Nanobody swaps against a cyanobacterial AraC family regulator

The target is an AraC family transcriptional regulator from Cyanophyceae, possibly just one domain of it.

Target sequence: MEQNLSLEELTTIAQMSPHHFSRLFKQSTGLSPHQYVIRCRVERAKQLLLKGEMTIAEVAATVGFYDQSHFAHYFRRLMGVTPKALLK

Starting nanobody, numbered sequentially along the chain: DVQLQESGGGLVQAGGSLRLSCAASGSINDFFVIGWWRQAPGKEREFVARITSGGSTLLADSVKGRFTISIDSAENTLALQMNRLKPEDTAVYYCFALKDDDYWGQGTQVTVSS

Predicted starting complex, target first:
């Protein structure tokens, strides 16, 4: 999710508590808001990596990961391979 | 905090089938990722399959078409159905879950004889 809307911003718009919003979001999507954002970032990162126009570090920053280590951690768990291995 | 217990491993002839199960100490719907990794002697642990809590599945290319990953909601267990087993599938199979941290089971041995 590129827009990086915070849970607080969403709950202000919806006029409900952050905990209540998170429960409804999980009931609807099967994922917490945090998990959903991570999945979206990893899915987008995969597409950017396969285009081959950016380094792994540039892709991680572009999709919103703090550093390459955290990016590689989630990427591997969701995609089954490291970002480096994907490009072989 | 989270406990994962594998079962269903054993010795099987090439071409045969096994079904692995993983019991979790909490609701499987609370995990971001739940799945299977395996490790053959002298090799690195490798990805086999996973399901996200949103229901999305992914299998490694080496097992696609032969293995199926599923959740049994009634028993709160993760399953791996392994068909047309080959000697190269011989490994310790680990249940894996990602929630707030990584959690691993103790592993179950699968041995495929030629």
């Amino acid at each position: 999710m590129e827009q990086n809307l915070s849970l607080e911003e969403l709950t202000t718009i919806a006029q409900m508590s952050p905990h209540h919003f998170s429960r409804l979001f999980k009931q609807s999507t099967g994922l917490s808001p945090h998990q959903y954002v991570i999945r979206c970032r990893v899915e987008r990162a995969k597409q950017l990596l396969l285009k081959g126009e950016m380094t792994i570090a540039e892709v991680a920053a572009t999709v919103g990961f703090y550093d390459q280590s955290h990016f590689a951690h989630y990427f591997r768990r969701l995609m089954g391979v490291t970002p480096k291995a994907l490009l072989k | 905090d989270v406990q994962l217990q594998e079962s269903g491993g054993g010795l099987v002839q090439a071409g045969g089938s096994l079904r692995l199960s993983c019991a979790a100490s909490g609701s499987i719907n609370d995990f971001f990722v739940i799945g299977w990794w395996r490790q053959a002697p002298g090799k690195e642990r490798e990805f086999v399959a996973r399901i996200t809590s949103g229901g999305s599945t992914l299998l490694a290319d080496s097992v696609k078409g032969r293995f199926t990953i599923s959740i049994d909601s009634a028993e709160n267990t993760l399953a791996l159905q392994m068909n047309r087993l080959k000697p190269e599938d011989t490994a310790v199979y680990y249940c894996f879950a990602l929630k707030d941290d990584d959690y691993w089971g103790q592993g179950t041995q699968v041995t495929v004889s030629s």

Every structure and binding effect here is a computer prediction, and none has been measured.

What does Asp102→Thr do in the nanobody's CDR3? This mutant is expected to be a much weaker binder than the starting design, our first baseline. Asp102 forms a salt bridge with the target's Arg77, and with threonine there is no reliable bound structure. The short, neutral side chain cannot pair with arginine's positive charge, which probably explains the loss.

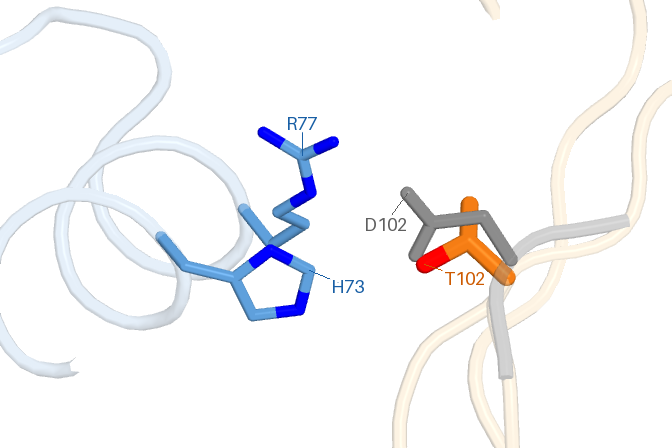
Asp102→Thr overlaid on the baseline's pose near target His73 and Arg77, with the old side chain gray, the new one orange and target residues blue. Dashes in these pictures mark polar contacts in a single prediction; a bond that most other predictions lack is treated as absent in the text.

How about Ser53→Ala with Ser56→Asp in CDR2? A stronger binder is expected, and the pair becomes the baseline. Ser53's hydrogen bond to the backbone of target Gly30 gives way to a light touch on Gly30 and Leu31. Position 56, previously without a steady contact, now brushes the target's Arg39. An acid near arginine may help, but neither swap is tested alone.

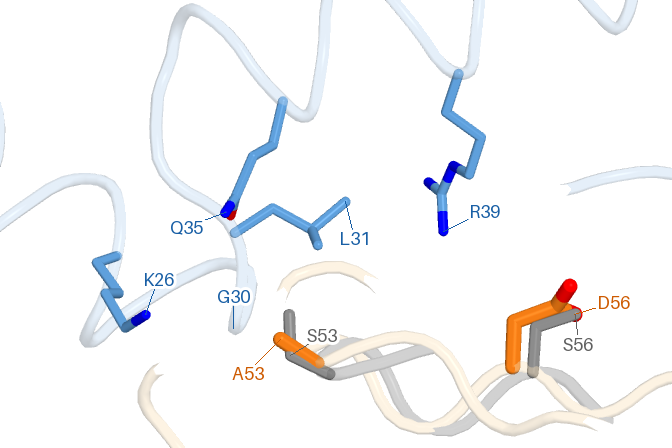
Ser53→Ala and Ser56→Asp with target Gly30, Leu31 and Arg39.

What if the new alanine changes again, Ala53→Pro? The result is expected to be a weaker binder. Proline rests against the target's Gly30 and Leu31, which alanine only grazes, so the contacts don't explain the decline. Its ring may restrict the loop's backbone unfavorably.

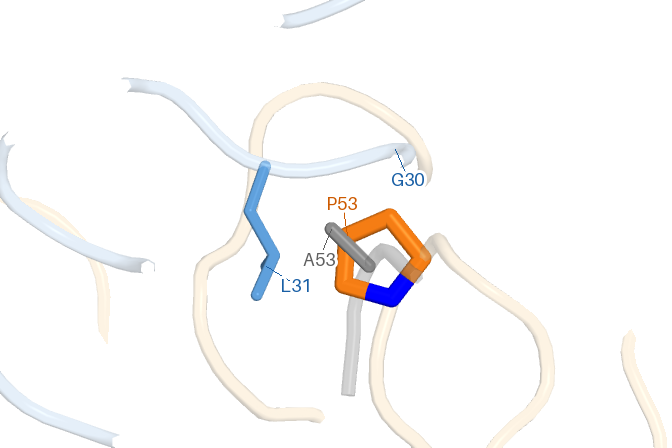
Ala53→Pro beside target Gly30 and Leu31.

How do Phe32→Thr, Gly54→Phe and Leu98→Tyr fare together? They are expected to make a far weaker binder, with no dependable placement on the target. In the baseline, Phe32 of CDR1 nestles among target Leu31, Gln35, Ile38, Tyr74 and Leu78, a largely hydrophobic patch that threonine would cover poorly. Gly54 skims the target's Thr29 to Leu31, and Leu98 in CDR3 lies against its Tyr74 and Arg77. Rings at either position could add crowding.

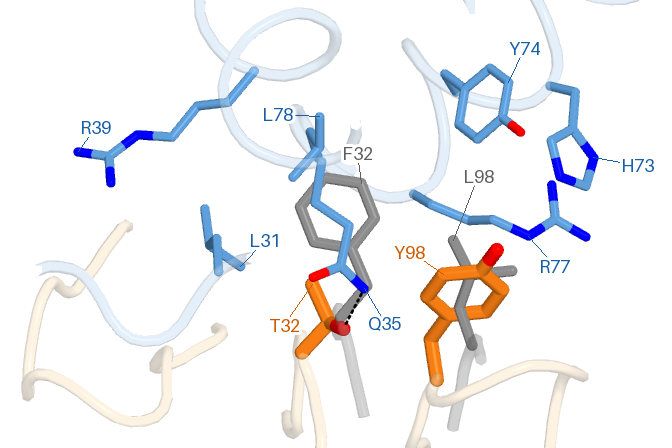
Phe32→Thr and Leu98→Tyr among target Leu31, Gln35, Tyr74, Arg77 and Leu78.

Does Asn29→Ser in CDR1 matter? Predicted binding is about the same, and the baseline stays. Asn29 only just reaches the target's Lys26 here, while Ser29 makes a backbone hydrogen bond to it. The starting design has that bond with asparagine, so it seems to depend little on the side chain.

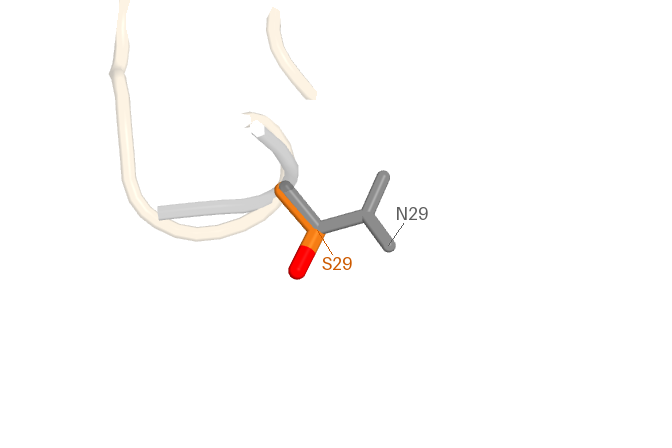
Asn29→Ser, with no target residue near enough to be drawn.

What comes of Arg50→Asn plus Thr52→Gln in CDR2? The mutant is expected to be a comparable binder and is not kept. Arg50's hydrogen bond to the backbone of target Leu78 is replaced by one from Asn50 to the backbone of target Arg77. Gln52 leans on Leu78 and bonds to its backbone, where threonine made only faint contact, and nanobody Ala53 settles against target Leu31. The gains and losses may simply cancel.

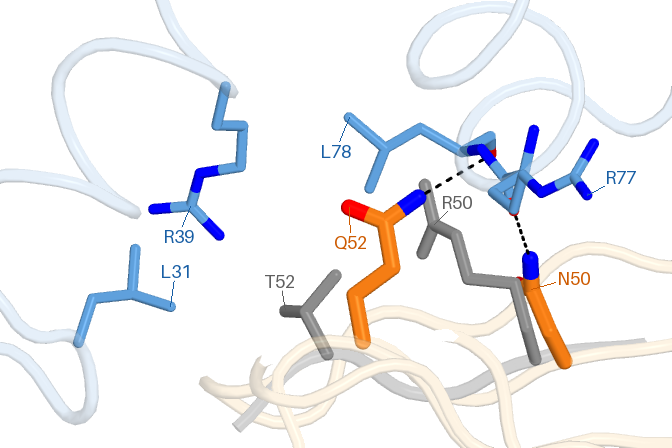
Arg50→Asn and Thr52→Gln with target Arg39, Arg77 and Leu78.

And Thr52→Ser by itself? This is expected to be a weaker binder. Threonine lightly touches the target's Arg39 and Leu78, whereas serine, one methyl group smaller, loses Leu78. Nanobody Ala53 gains contact with target Leu31, apparently without making up the difference.

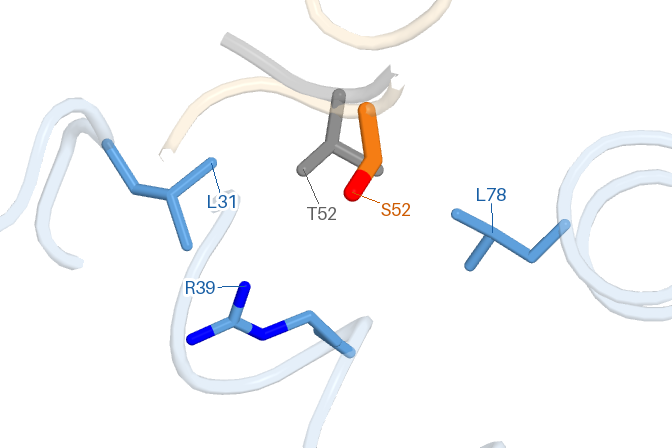
Thr52→Ser near target Leu31, Arg39 and Leu78.

What happens with Gly54→Arg and Leu58→Tyr, both in CDR2? A much weaker binder is expected, and no convincing complex emerges. Leu58 normally sits against the target's Met79, a hydrophobic pairing that a larger, more rigid tyrosine might disrupt. Arginine also puts bulk and charge where Gly54 passed close to the target, so either swap could be responsible.

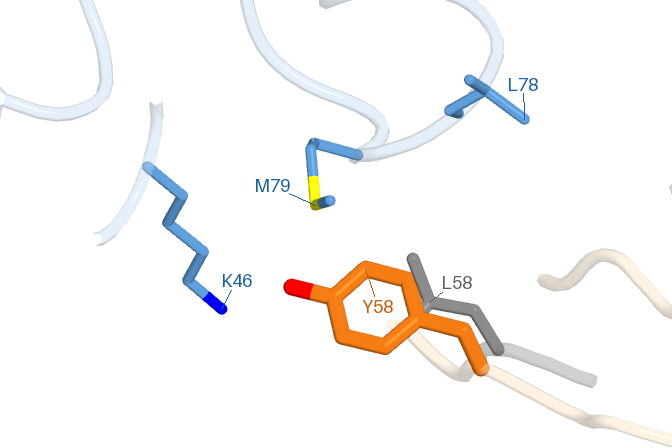
Leu58→Tyr near target Lys46, Leu78 and Met79.

How does Thr52→Phe compare? It is expected to be a stronger binder and becomes the baseline. The ring presses against the target's Arg39 and Leu78, both barely reached by threonine. Nanobody Asp56 now also lies against Arg39 and forms a salt bridge with it, despite nearing the like-charged target Glu43. An aromatic ring suits both leucine and the flat face of arginine, and it may help hold Arg39 in place for the acid.

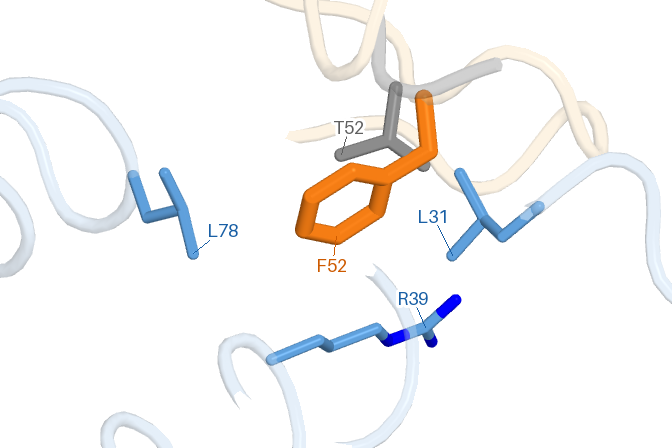
Thr52→Phe with target Leu31, Arg39 and Leu78.

What about combining Gly54→His, Leu58→Trp and Asp102→Gln? This mutant is expected to be a far weaker binder, and its position on the target is uncertain. Glutamine cannot keep the salt bridge to target Arg77, which fits the threonine result. Tryptophan could also crowd the target's Met79, and histidine its Thr29 and Gly30.

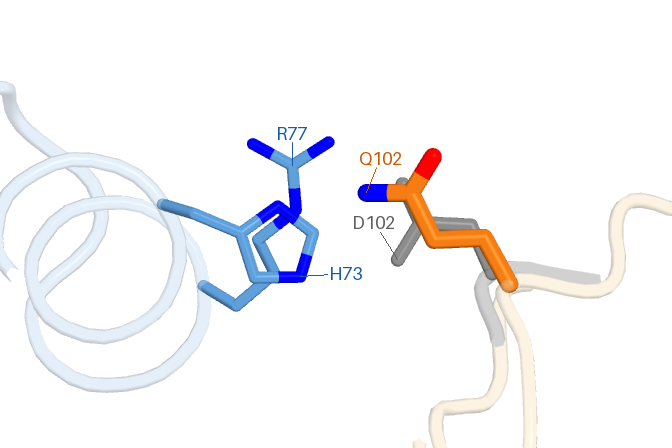
Asp102→Gln overlaid on the baseline's pose near target His73 and Arg77.

What does Gly54→Tyr do alone? It is expected to be neither a stronger nor a weaker binder, so glycine stays. Tyrosine goes beyond glycine's slight contacts to cover target Gly30, Leu31 and Arg39, and it hydrogen bonds to Arg39. However, nanobody Asp56 loses its packing and salt bridge with that arginine. A ring can fit at 54, then, but this one seems to trade one Arg39 interaction for another.

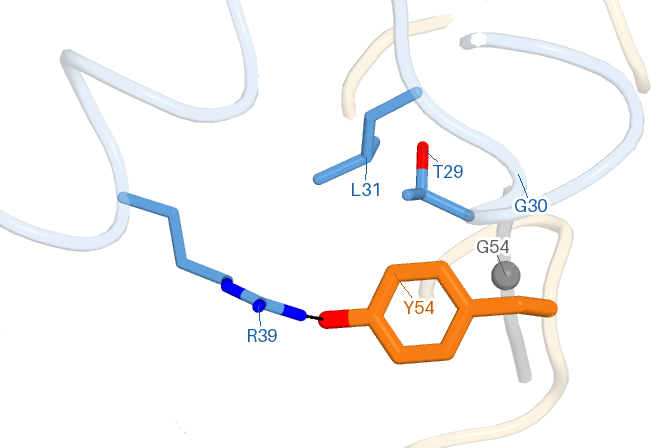
Gly54→Tyr beside target Gly30, Leu31 and Arg39.

Where do Phe32→Leu, Asp56→Asn and Leu98→Trp lead? The prediction is a much weaker binder with no trustworthy bound arrangement. Leucine is hydrophobic but may be too small for Phe32's patch, which now includes target Arg39. Asparagine removes the charge paired with that arginine, and tryptophan may overfill the space by target Tyr74 and Arg77. Their separate effects are unknown.

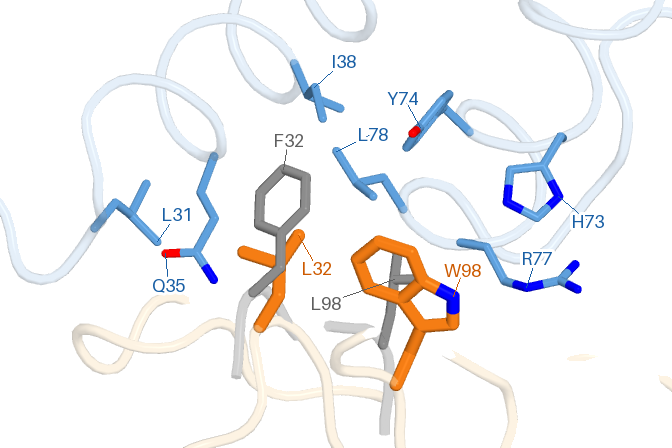
Phe32→Leu and Leu98→Trp among target Leu31, Ile38, Tyr74, Arg77 and Leu78.

What is the effect of Asp56→Tyr, Phe96→Glu and Asp102→Glu? Together they are expected to give a far weaker binder, again without a reliable complex. Tyrosine gives up the salt bridge to target Arg39, and Glu96 removes a CDR3 ring that rested on target Arg77. Glu102 keeps its charge but has a longer reach. Extra acid near Arg77 is apparently not enough to offset these changes.

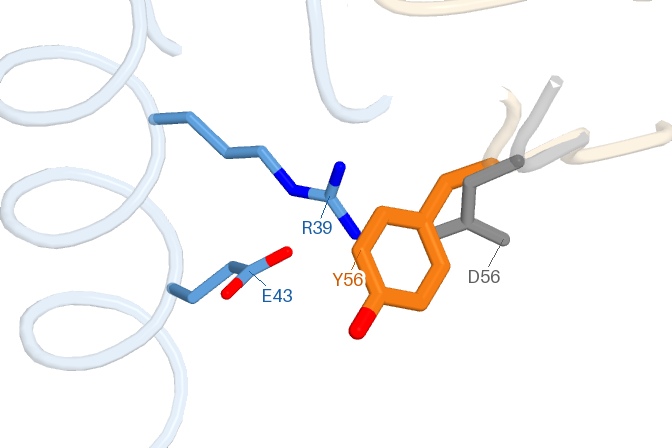
Asp56→Tyr overlaid on the baseline's pose near target Arg39 and Glu43.

How does Phe31→Glu fare alongside Asp56→Leu? A much weaker binder is expected, with no clear docking position. Phe31 in CDR1 only brushes the target's Gln35, whereas Asp56 has a salt bridge to target Arg39 that leucine cannot make. That loss is a plausible cause, though the new charge at 31 could also matter.

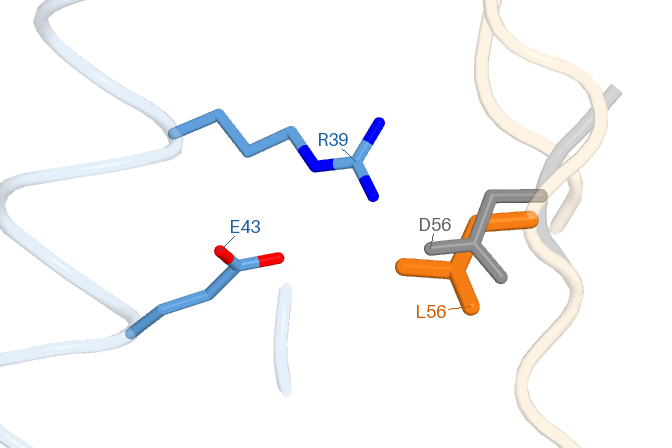
Asp56→Leu overlaid on the baseline's pose near target Arg39 and Glu43.

What if CDR2 takes Phe52→Leu, Gly54→Arg and Asp56→Gln? This mutant is expected to be a weaker binder. Leu52 loses the target's Leu78, and both it and Gln56 merely graze target Arg39, with the salt bridge gone. Arg54 hydrogen bonds to the backbone of target Gln27, nanobody Arg45 gains a backbone hydrogen bond with target Arg76, and Ala53 sits closer on target Gly30 and Leu31. These additions seem to be worth less than the lost grip around Arg39.

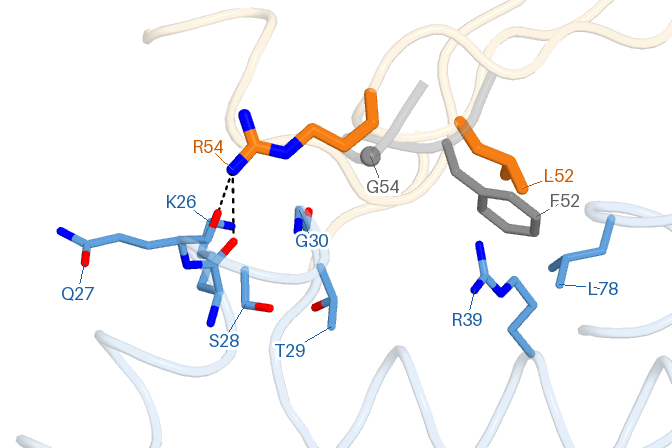
Phe52→Leu and Gly54→Arg with target Gln27, Gly30, Arg39 and Leu78.

What do Phe31→Asp, Phe32→Glu and Phe96→Leu do? They are expected to produce a far weaker binder that cannot be placed with confidence. Glu32 would put a charge into the target's hydrophobic patch around Leu31, Ile38, Tyr74 and Leu78, probably at a high cost. Asp31 adds another acid next door, and Leu96 takes the ring away from target Arg77, so the blame may be shared.

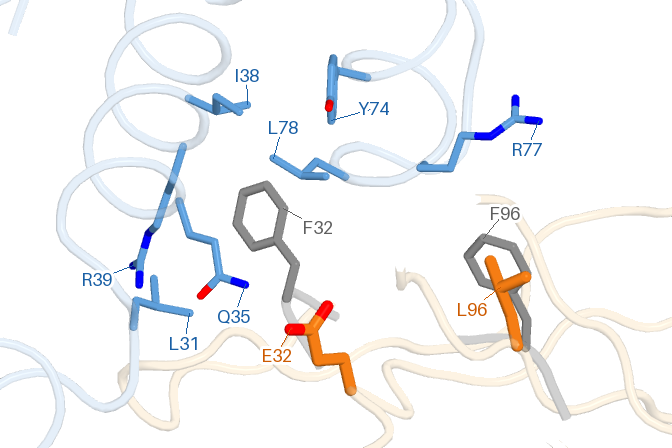
Phe32→Glu and Phe96→Leu overlaid on the baseline's pose near target Leu31, Ile38, Tyr74, Arg77 and Leu78.

And Asn29→Ser with Phe31→Leu and Val33→Leu in CDR1? This is expected to be a stronger binder, and it becomes the baseline. Position 29 keeps its backbone hydrogen bond to target Lys26, and position 31 still just brushes target Gln35. Leu33 rests on target Leu78, which the shorter valine hardly reached, and nanobody Asp56 is no longer close to target Glu43. Better hydrophobic contact and less repulsion are plausible reasons, but no single swap can be credited.

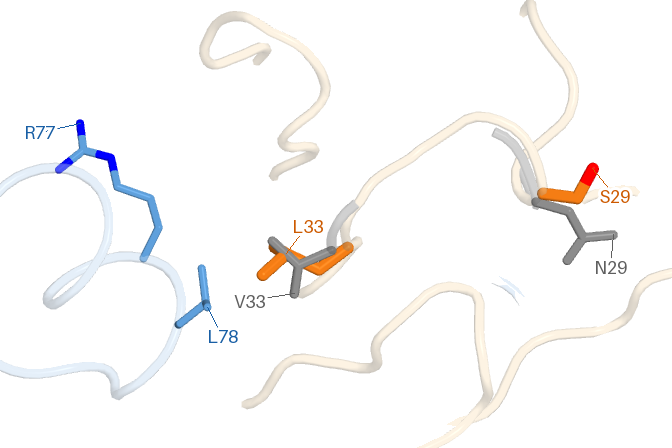
Asn29→Ser and Val33→Leu, with target Arg77 and Leu78.

This baseline is the best design overall, carrying Asn29→Ser, Phe31→Leu, Val33→Leu, Thr52→Phe, Ser53→Ala and Ser56→Asp. Its interface is confidently modelled, and it is expected to be a much stronger binder than the starting nanobody.

Final sequence: DVQLQESGGGLVQAGGSLRLSCAASGSISDLFLIGWWRQAPGKEREFVARIFAGGDTLLADSVKGRFTISIDSAENTLALQMNRLKPEDTAVYYCFALKDDDYWGQGTQVTVSS

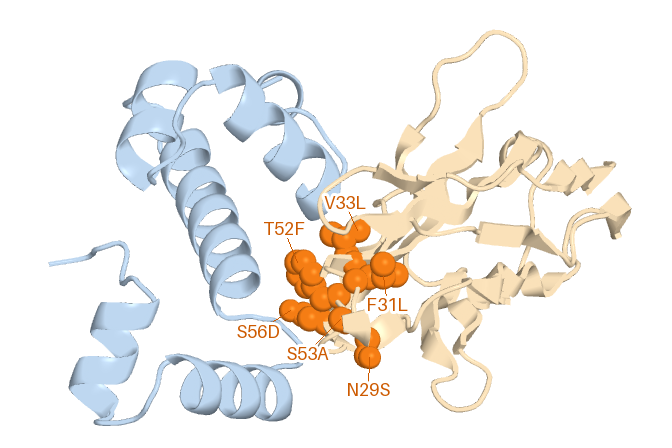
The final complex, with the target pale blue, the nanobody pale orange and side chains that differ from the start as orange spheres.

The predictions favor a binder that covers the target's hydrophobic surface around Leu78 and gives Arg39 and Arg77 each a ring and an acid. On the nanobody, Phe52 and Asp56 serve Arg39, while Phe96 and Asp102 serve Arg77. Phe32 fills the broad patch between them, and leucines at 33, 58 and 98 meet target Leu78, Met79 and Tyr74 respectively. Framework Trp37 and Phe47 rest on target Arg76 and Gly80, and Arg50 hydrogen bonds to the Leu78 backbone, though neither framework residue is varied here.

Single swaps give the clearest advice: the predictions favor phenylalanine at 52 and aspartate at 102, and disfavor serine at 52 and proline at 53. Position 29 accepts serine or asparagine, and tyrosine at 54 brings no net gain. Combined swaps suggest, less firmly, avoiding the loss of Phe32, Phe96 or Asp56, or large rings at 58 and 98.